Editing an antibody against a BrnT family toxin

The target is a BrnT family toxin from Gemmatimonadota: MAILPDYFPDLEGFQWDAGNQAKNWDGHQVASGEIEQSFFNRPVIVAADRKHSRVEARHYLLGRSNEGRELTITFTIRGRLIRPIMARPMSRRERREYAQRKAVEAEGT

The starting antibody Fv, numbered sequentially along each chain, is: VH: EVKLLESGPGLVQPSQTLSLTCTVSGFSLTTSLISWVRQPPGKGLEWIAAINPNGYKEYNSALKSRLSINRDTSKSQVFLKMNSLQTEDTAIYFCTRIRFFIFETYWGPGTMVTVSS VL: DIQMTQSPPSLSASLGDKVTITCQASQDIYKNLAWYQQKPGKAPRQLIRYASRLALGTPSRFSGSGSGRDFSFSISNVASEDIASYYCLQTGSPPTFGAGTKLEIK

Backbone model:
């Protein structure tokens, strides 16, 4: 299945607040619903974002919306909740990594 | 097989300290969030405390001054302490694990704690 | 802390009815709400998470909706196995349960 870090599956929702709910997602026009969908649709790749972790650990997710849009989402964990920070279409490198994961999961079925 | 099992003293006296243990199997505490929930007889559910895989701890605000949650990952155990017990703390105490993104939940069978002189 | 006002506290239904239970949060909790079923003498079972997403094994006759402060939980085509108490839980920090709703069959 999808690779998930440590306790990621045990999180209990999303934190949306004034700082991120009305955000114009960096001109990429990614709706909050597409962000949420990407965490539920398979496959997913989740990894630590060590270069951007200062006070709170940051992570990124490679996933897809219900309509198949391939997205990269940066987020933090606030207690038991996911707080999205940024969302954009995957880079070429990320799409290649994601495609490899899809192939591995298809063979494992 | 994922399992959680609570154990505790059963009967305790007012003003004493409650010590509860949740023993888990089938998974590692280093990758799991464990919570405690209690239920007084004939009454509703009350969320008590949780411990995150990174050591973050969270408590019910009304009970916080009396609560402590800890874990020993090598023994697969989560501990709950509650000081200054009163008869109103009589309840069944459950430990639980919620697997949010894979749509699963696991509960222990609960352990009854009676606070009576 | 966030208070959850759950209603009704009890309700009676006939087999095949649709029943609806509500929870109102004291502040905006977005979709951070779960619904639990507890049968007598048993540990609770989560039926719904994130307001409307069914947990594994939850029959499709159960549904949840809402966001913000107002949430609903419904059982269509009530069956005898649905005799239980039902609780909402807001999953923000710290989590808090509603007071519960006891469902009985007439």

All structures here are computed, and every statement about binding is a prediction drawn from them, not a measurement.

The heavy-chain edits N52H, N54T and F100Y are predicted to impair binding severely. In the parent, the starting design, CDR-H2 residues N52 and N54 hydrogen-bond to the target's G79 backbone and Y7, while F100 in CDR-H3 lies against target L11, E12, G13 and F40. The mutant cannot be placed reliably, so which change matters is unclear.

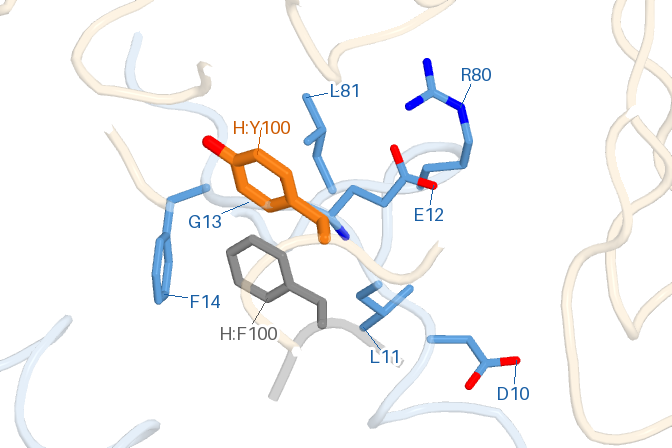
Heavy-chain F100Y overlaid on the parent's pose near target L11 to F14, with the old side chain gray, the new one orange and target residues blue. Here and below, any dashes link polar atoms that lie close in one sampled model; the discussion ignores those that don't recur across predictions.

The mutant with heavy-chain S32R and light-chain G92S is predicted to bind far less strongly. S32 in CDR-H1 only grazes target Y7 and D10, and the backbone of G92 in CDR-L3 hydrogen-bonds to target R80. Both edits add bulk and might crowd these sites, but no dependable pose emerges.

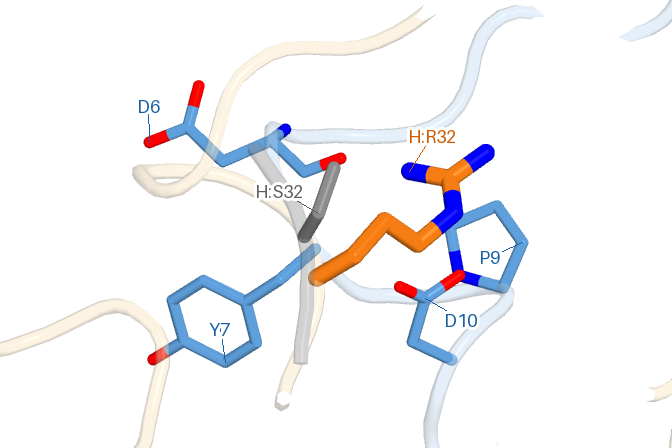
Heavy-chain S32R overlaid on the parent's pose near target D6, Y7, P9 and D10.

With heavy-chain I98T and light-chain R53H, the complex is predicted to weaken. I98 in CDR-H3 just brushes target P9, D10 and E12, and R53 in CDR-L2 rests on target F40. The mutant's placement is uncertain, and these modest contacts do not explain the loss.

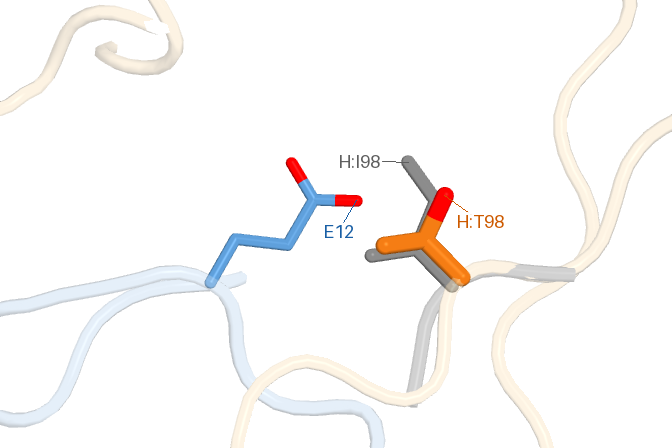
Heavy-chain I98T near target E12.

If heavy-chain F100L and light-chain T91L are applied, binding is expected to go down sharply. Leucine lacks both the flat ring of F100 and the hydroxyl of T91, a CDR-L3 residue that hydrogen-bonds to the target's E12 backbone. Either loss could matter, though the model finds no trustworthy pose.

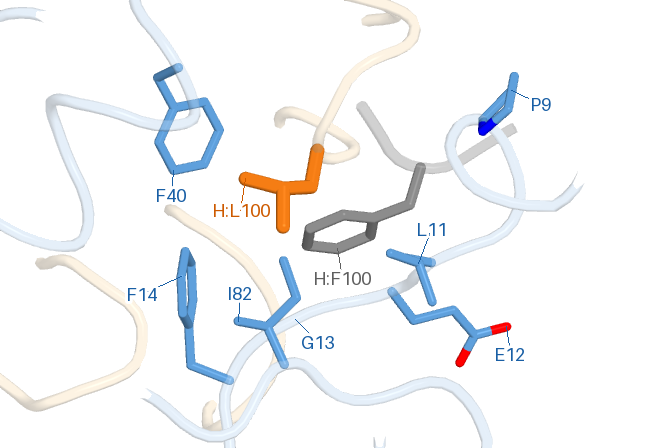
Heavy-chain F100L near target L11 to F14 and F40.

Given heavy-chain S32E, F100M and F101L, predicted binding drops steeply. The parent's F101 fills a hydrophobic pocket lined by target F8, P9, F14, F39, F40 and I82. Leucine may underfill it, and E32 would bring negative charge near target D10. Without a reliable pose, these remain conjectures.

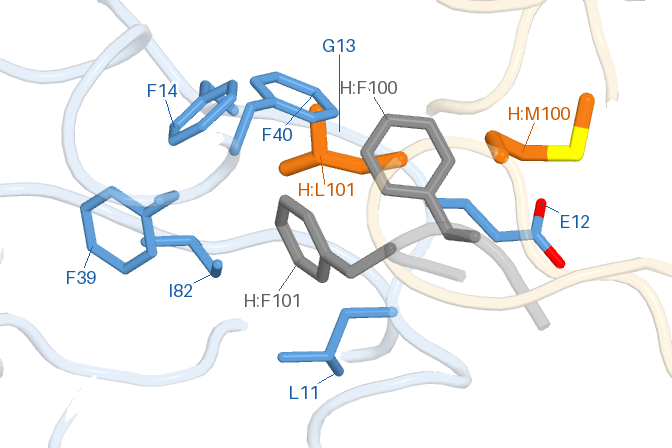
Heavy-chain F101L and F100M overlaid on the parent's pose near target F14, F39, F40 and I82.

Heavy-chain T31R and I102R with light-chain R53M are expected to improve binding. In CDR-H1, T31 touches target D6; R31 instead lies along target Y7 and P9 and hydrogen-bonds to the Y7 and D10 backbones. R102 in CDR-H3 finds no lasting partner, M53 keeps the contact with target F40, and heavy-chain F100 and F101 lose their backbone bonds to target P9. Arginine's reach may help at 31, but no edit is isolated. This mutant becomes the parent.

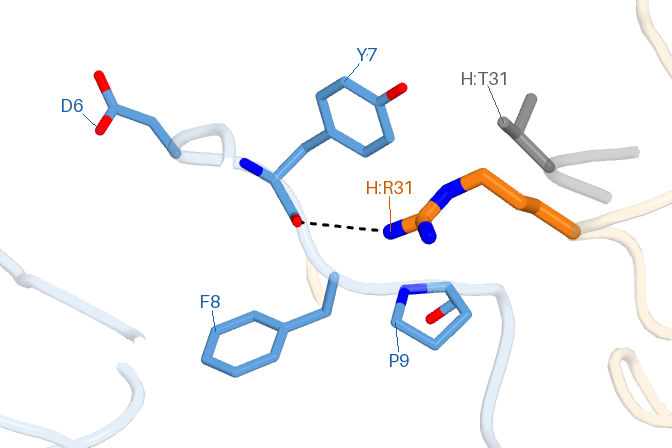
Heavy-chain T31R near target D6 to P9.

The mutant with heavy-chain R31T and I98S and light-chain M53R is predicted to bind less strongly. T31 returns to target D6 and gives up arginine's bonds, while R53 still meets target F40. S98 replaces packing against target E12 with a hydrogen bond, which apparently does not make up for the other changes.

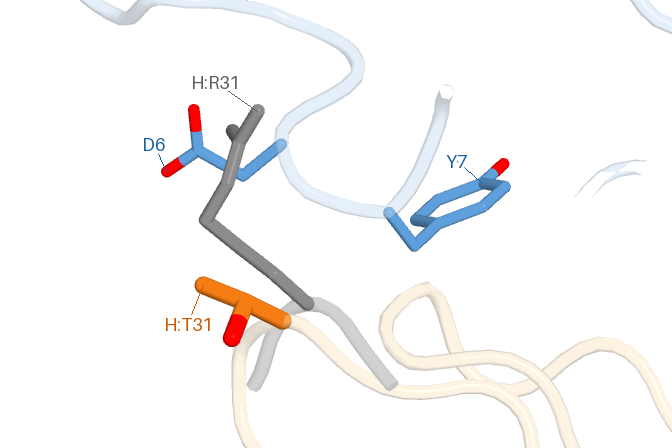
Heavy-chain R31T near target D6 and Y7, with the parent overlaid on the new pose.

Owing to heavy-chain L33K and F100H, the complex is predicted to weaken greatly. L33 in CDR-H1 nestles against target D10, L11, E12 and R80, and F100 covers target L11 to F14 and F40. Polar replacements may suit this close packing poorly, although the mutant's pose is unresolved.

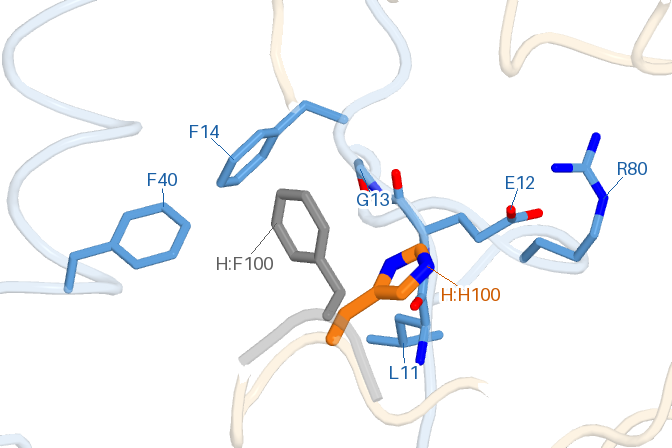
Heavy-chain F100H overlaid on the parent's pose near target L11 to F14 and F40.

If heavy-chain F101N and light-chain Y30R are applied, binding is expected to go down. N101 hydrogen-bonds to the backbone of target I3, P9 and L11 but keeps only L11 among its packing partners. In CDR-L1, R30 stays on target W16 and trades a hydrogen bond to target Q21 for a salt bridge with target E36. The new polar contacts seem a poor exchange for a filled pocket.

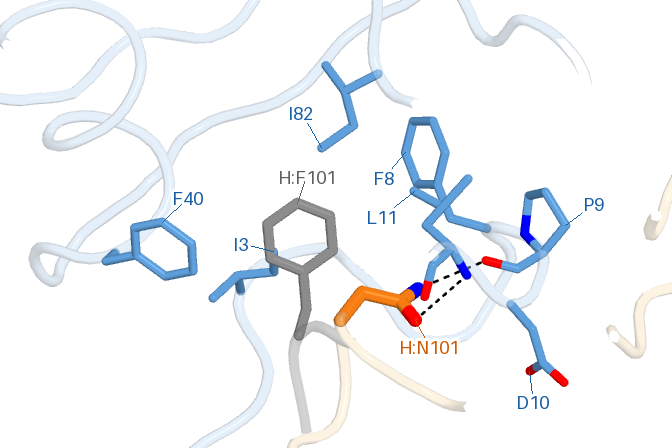
Heavy-chain F101N near target I3, P9, L11 and F40.

Given heavy-chain L33G and R99L, predicted binding falls a long way. Glycine removes the side chain that lies against target D10 and R80, and leucine cannot form the salt bridge from R99 in CDR-H3 to D10. Both may loosen the hold on this acidic loop, but no credible pose is found.

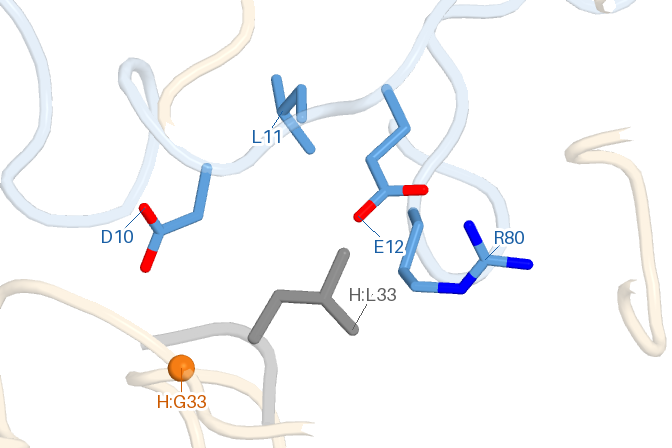
Heavy-chain L33G near target D10, L11, E12 and R80.

Heavy-chain Y56R and F100L are predicted to impair binding greatly. Y56 in CDR-H2 skims target G79, whereas R56 makes no persistent contact. L100 keeps the backbone bond to target L11 but packs only against target E12 and F40, leaving G13 and F14. Branched leucine may fit this stretch badly; both mutants carrying it fare poorly, though neither tests it alone.

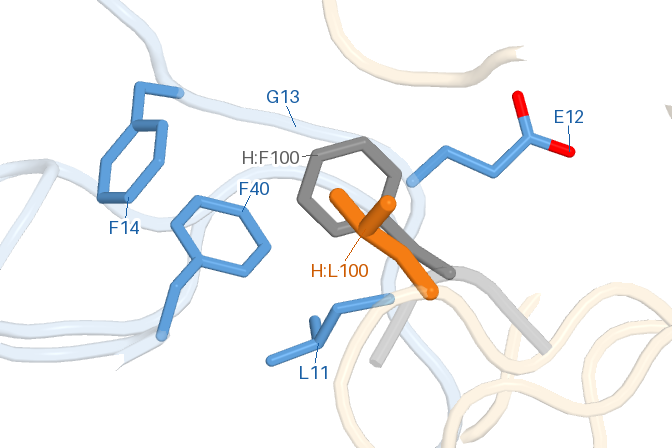
Heavy-chain F100L near target L11 to F14 and F40.

The mutant with heavy-chain F100M and light-chain M53Q is predicted to bind more strongly. M100 lies on target E12, G13 and F40, and both it and heavy-chain F101 regain backbone bonds to target P9. Q53 still meets F40, while heavy-chain R31 loses its backbone bonds. Flexible, unbranched methionine may let CDR-H3 settle, suggesting that the earlier F100M mutant suffers from its other edits. Both edits pass into the new parent.

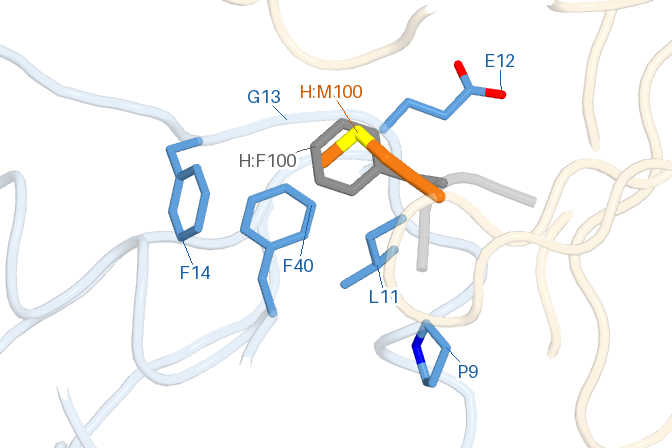
Heavy-chain F100M near target P9, E12, G13 and F40.

With heavy-chain L33H and N54L, the modelled complex weakens drastically. The antibody adopts a different pose: H33 bonds to target E36, whereas L33 holds target D10 and R80, and L54 lies on target W16, Q21 and S32, whereas N54 grazes target Y7. These contacts probably reflect displacement from the original fit.

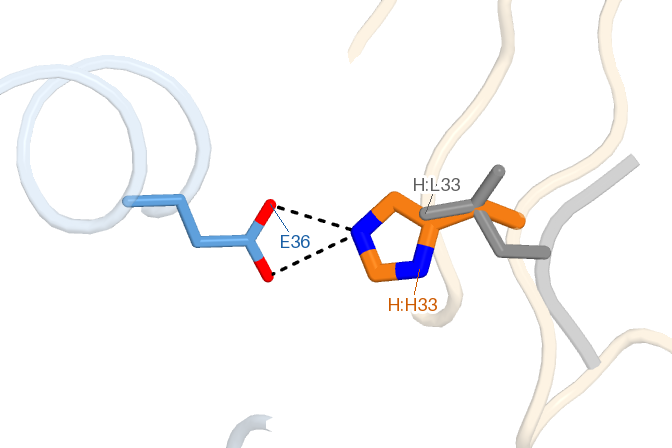
Heavy-chain L33H near target E36, with the parent overlaid on the new pose.

If heavy-chain R31E, S35N and R102I are applied, binding is expected to go down sharply. R31 forms a salt bridge with target D6 in this parent, and E31 substitutes a like charge, a plausible cause. N35 in CDR-H1 gains a hydrogen bond to target E12. I102 removes a positive charge beside target R42 but nearly loses touch with target P9, and heavy-chain F101 loses its backbone bond there.

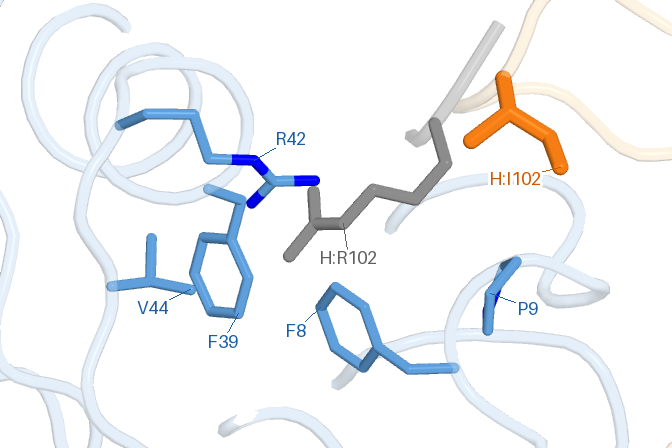
Heavy-chain R102I near target P9 and R42.

Given light-chain Y30F and Q53Y, predicted binding rises. F30 keeps the contact with target W16 and adds target Q21, so the hydroxyl appears dispensable. Y53 sets an aromatic ring against target F40, which may pack better than glutamine. Light-chain K31 loses a salt bridge with target E36, yet the pair comes out ahead and joins the parent.

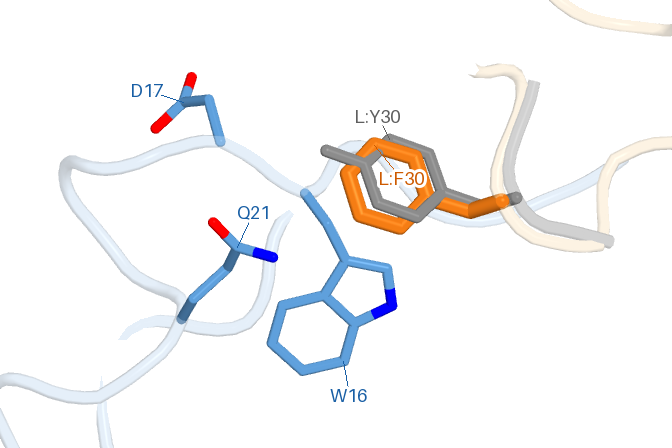
Light-chain Y30F near target W16, D17 and Q21.

Heavy-chain F101K and light-chain S93Q are expected to impair binding severely. K101 abandons the hydrophobic pocket for target D6, perhaps because its charge is costly to bury. In CDR-L3, S93 brushes target R80, while Q93 reaches target Q15 and L81. The pose shifts, and CDR-H2 loses contacts with target Y7 and G79.

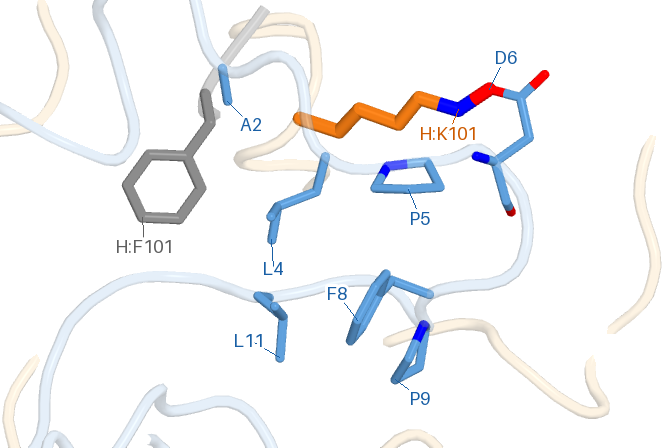
Heavy-chain F101K near target D6, F8, P9 and L11.

The mutant with heavy-chain P53G and F101L and light-chain Y50L is predicted to bind far less strongly. G53 in CDR-H2 gives up most of proline's contact with target Y7. L101 retains target F8, P9 and F40 but no longer reaches L11, F14, F39 or I82. L50 in CDR-L2 loses tyrosine's hydrogen bond to target E36. Each smaller side chain covers less of the target, so all may contribute.

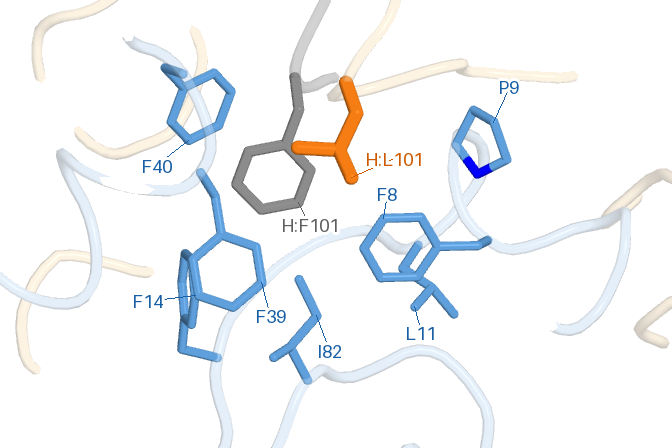
Heavy-chain F101L near target F8, F14, F39, F40 and I82.

The best design carries heavy-chain T31R, F100M and I102R and light-chain Y30F and R53Y. Its modelled interface is confident, and it is predicted to bind far better than the start.

Its sequence is: VH: EVKLLESGPGLVQPSQTLSLTCTVSGFSLTRSLISWVRQPPGKGLEWIAAINPNGYKEYNSALKSRLSINRDTSKSQVFLKMNSLQTEDTAIYFCTRIRMFRFETYWGPGTMVTVSS VL: DIQMTQSPPSLSASLGDKVTITCQASQDIFKNLAWYQQKPGKAPRQLIRYASYLALGTPSRFSGSGSGRDFSFSISNVASEDIASYYCLQTGSPPTFGAGTKLEIK

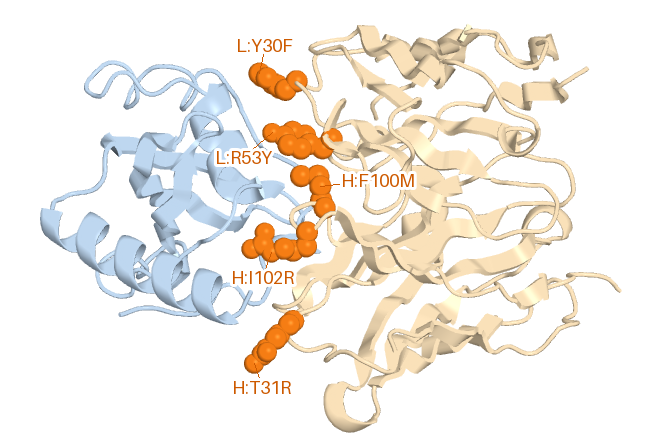
The final complex, with the target pale blue, the antibody pale orange and side chains that differ from the start as orange spheres.

Although the edits always come in groups, the predictions consistently favor phenylalanine at heavy-chain 101, filling the pocket of target F8, P9, L11, F14, F39, F40 and I82. Beside it they favor methionine or phenylalanine at heavy-chain 100, with the loop's backbone bonded to the target's. Around this core, they favor complementary charges: heavy-chain R97 and R99 at target D10, E58 at target R80, and arginine at 31 near target D6. Heavy-chain L33 and N52 and light-chain N32, T91 and G92 supply further hydrogen bonds.

On the light chain, the predictions favor aromatic rings: F30 on target W16, Y53 on target F40, and Y50 on target F14 with its bond to target E36. They disfavor smaller or polar residues at heavy-chain 101, replacement of heavy-chain L33, leucine, histidine or tyrosine at heavy-chain 100, acidic residues facing target D6 or D10, and new hydrogen bonds gained at the expense of hydrophobic packing.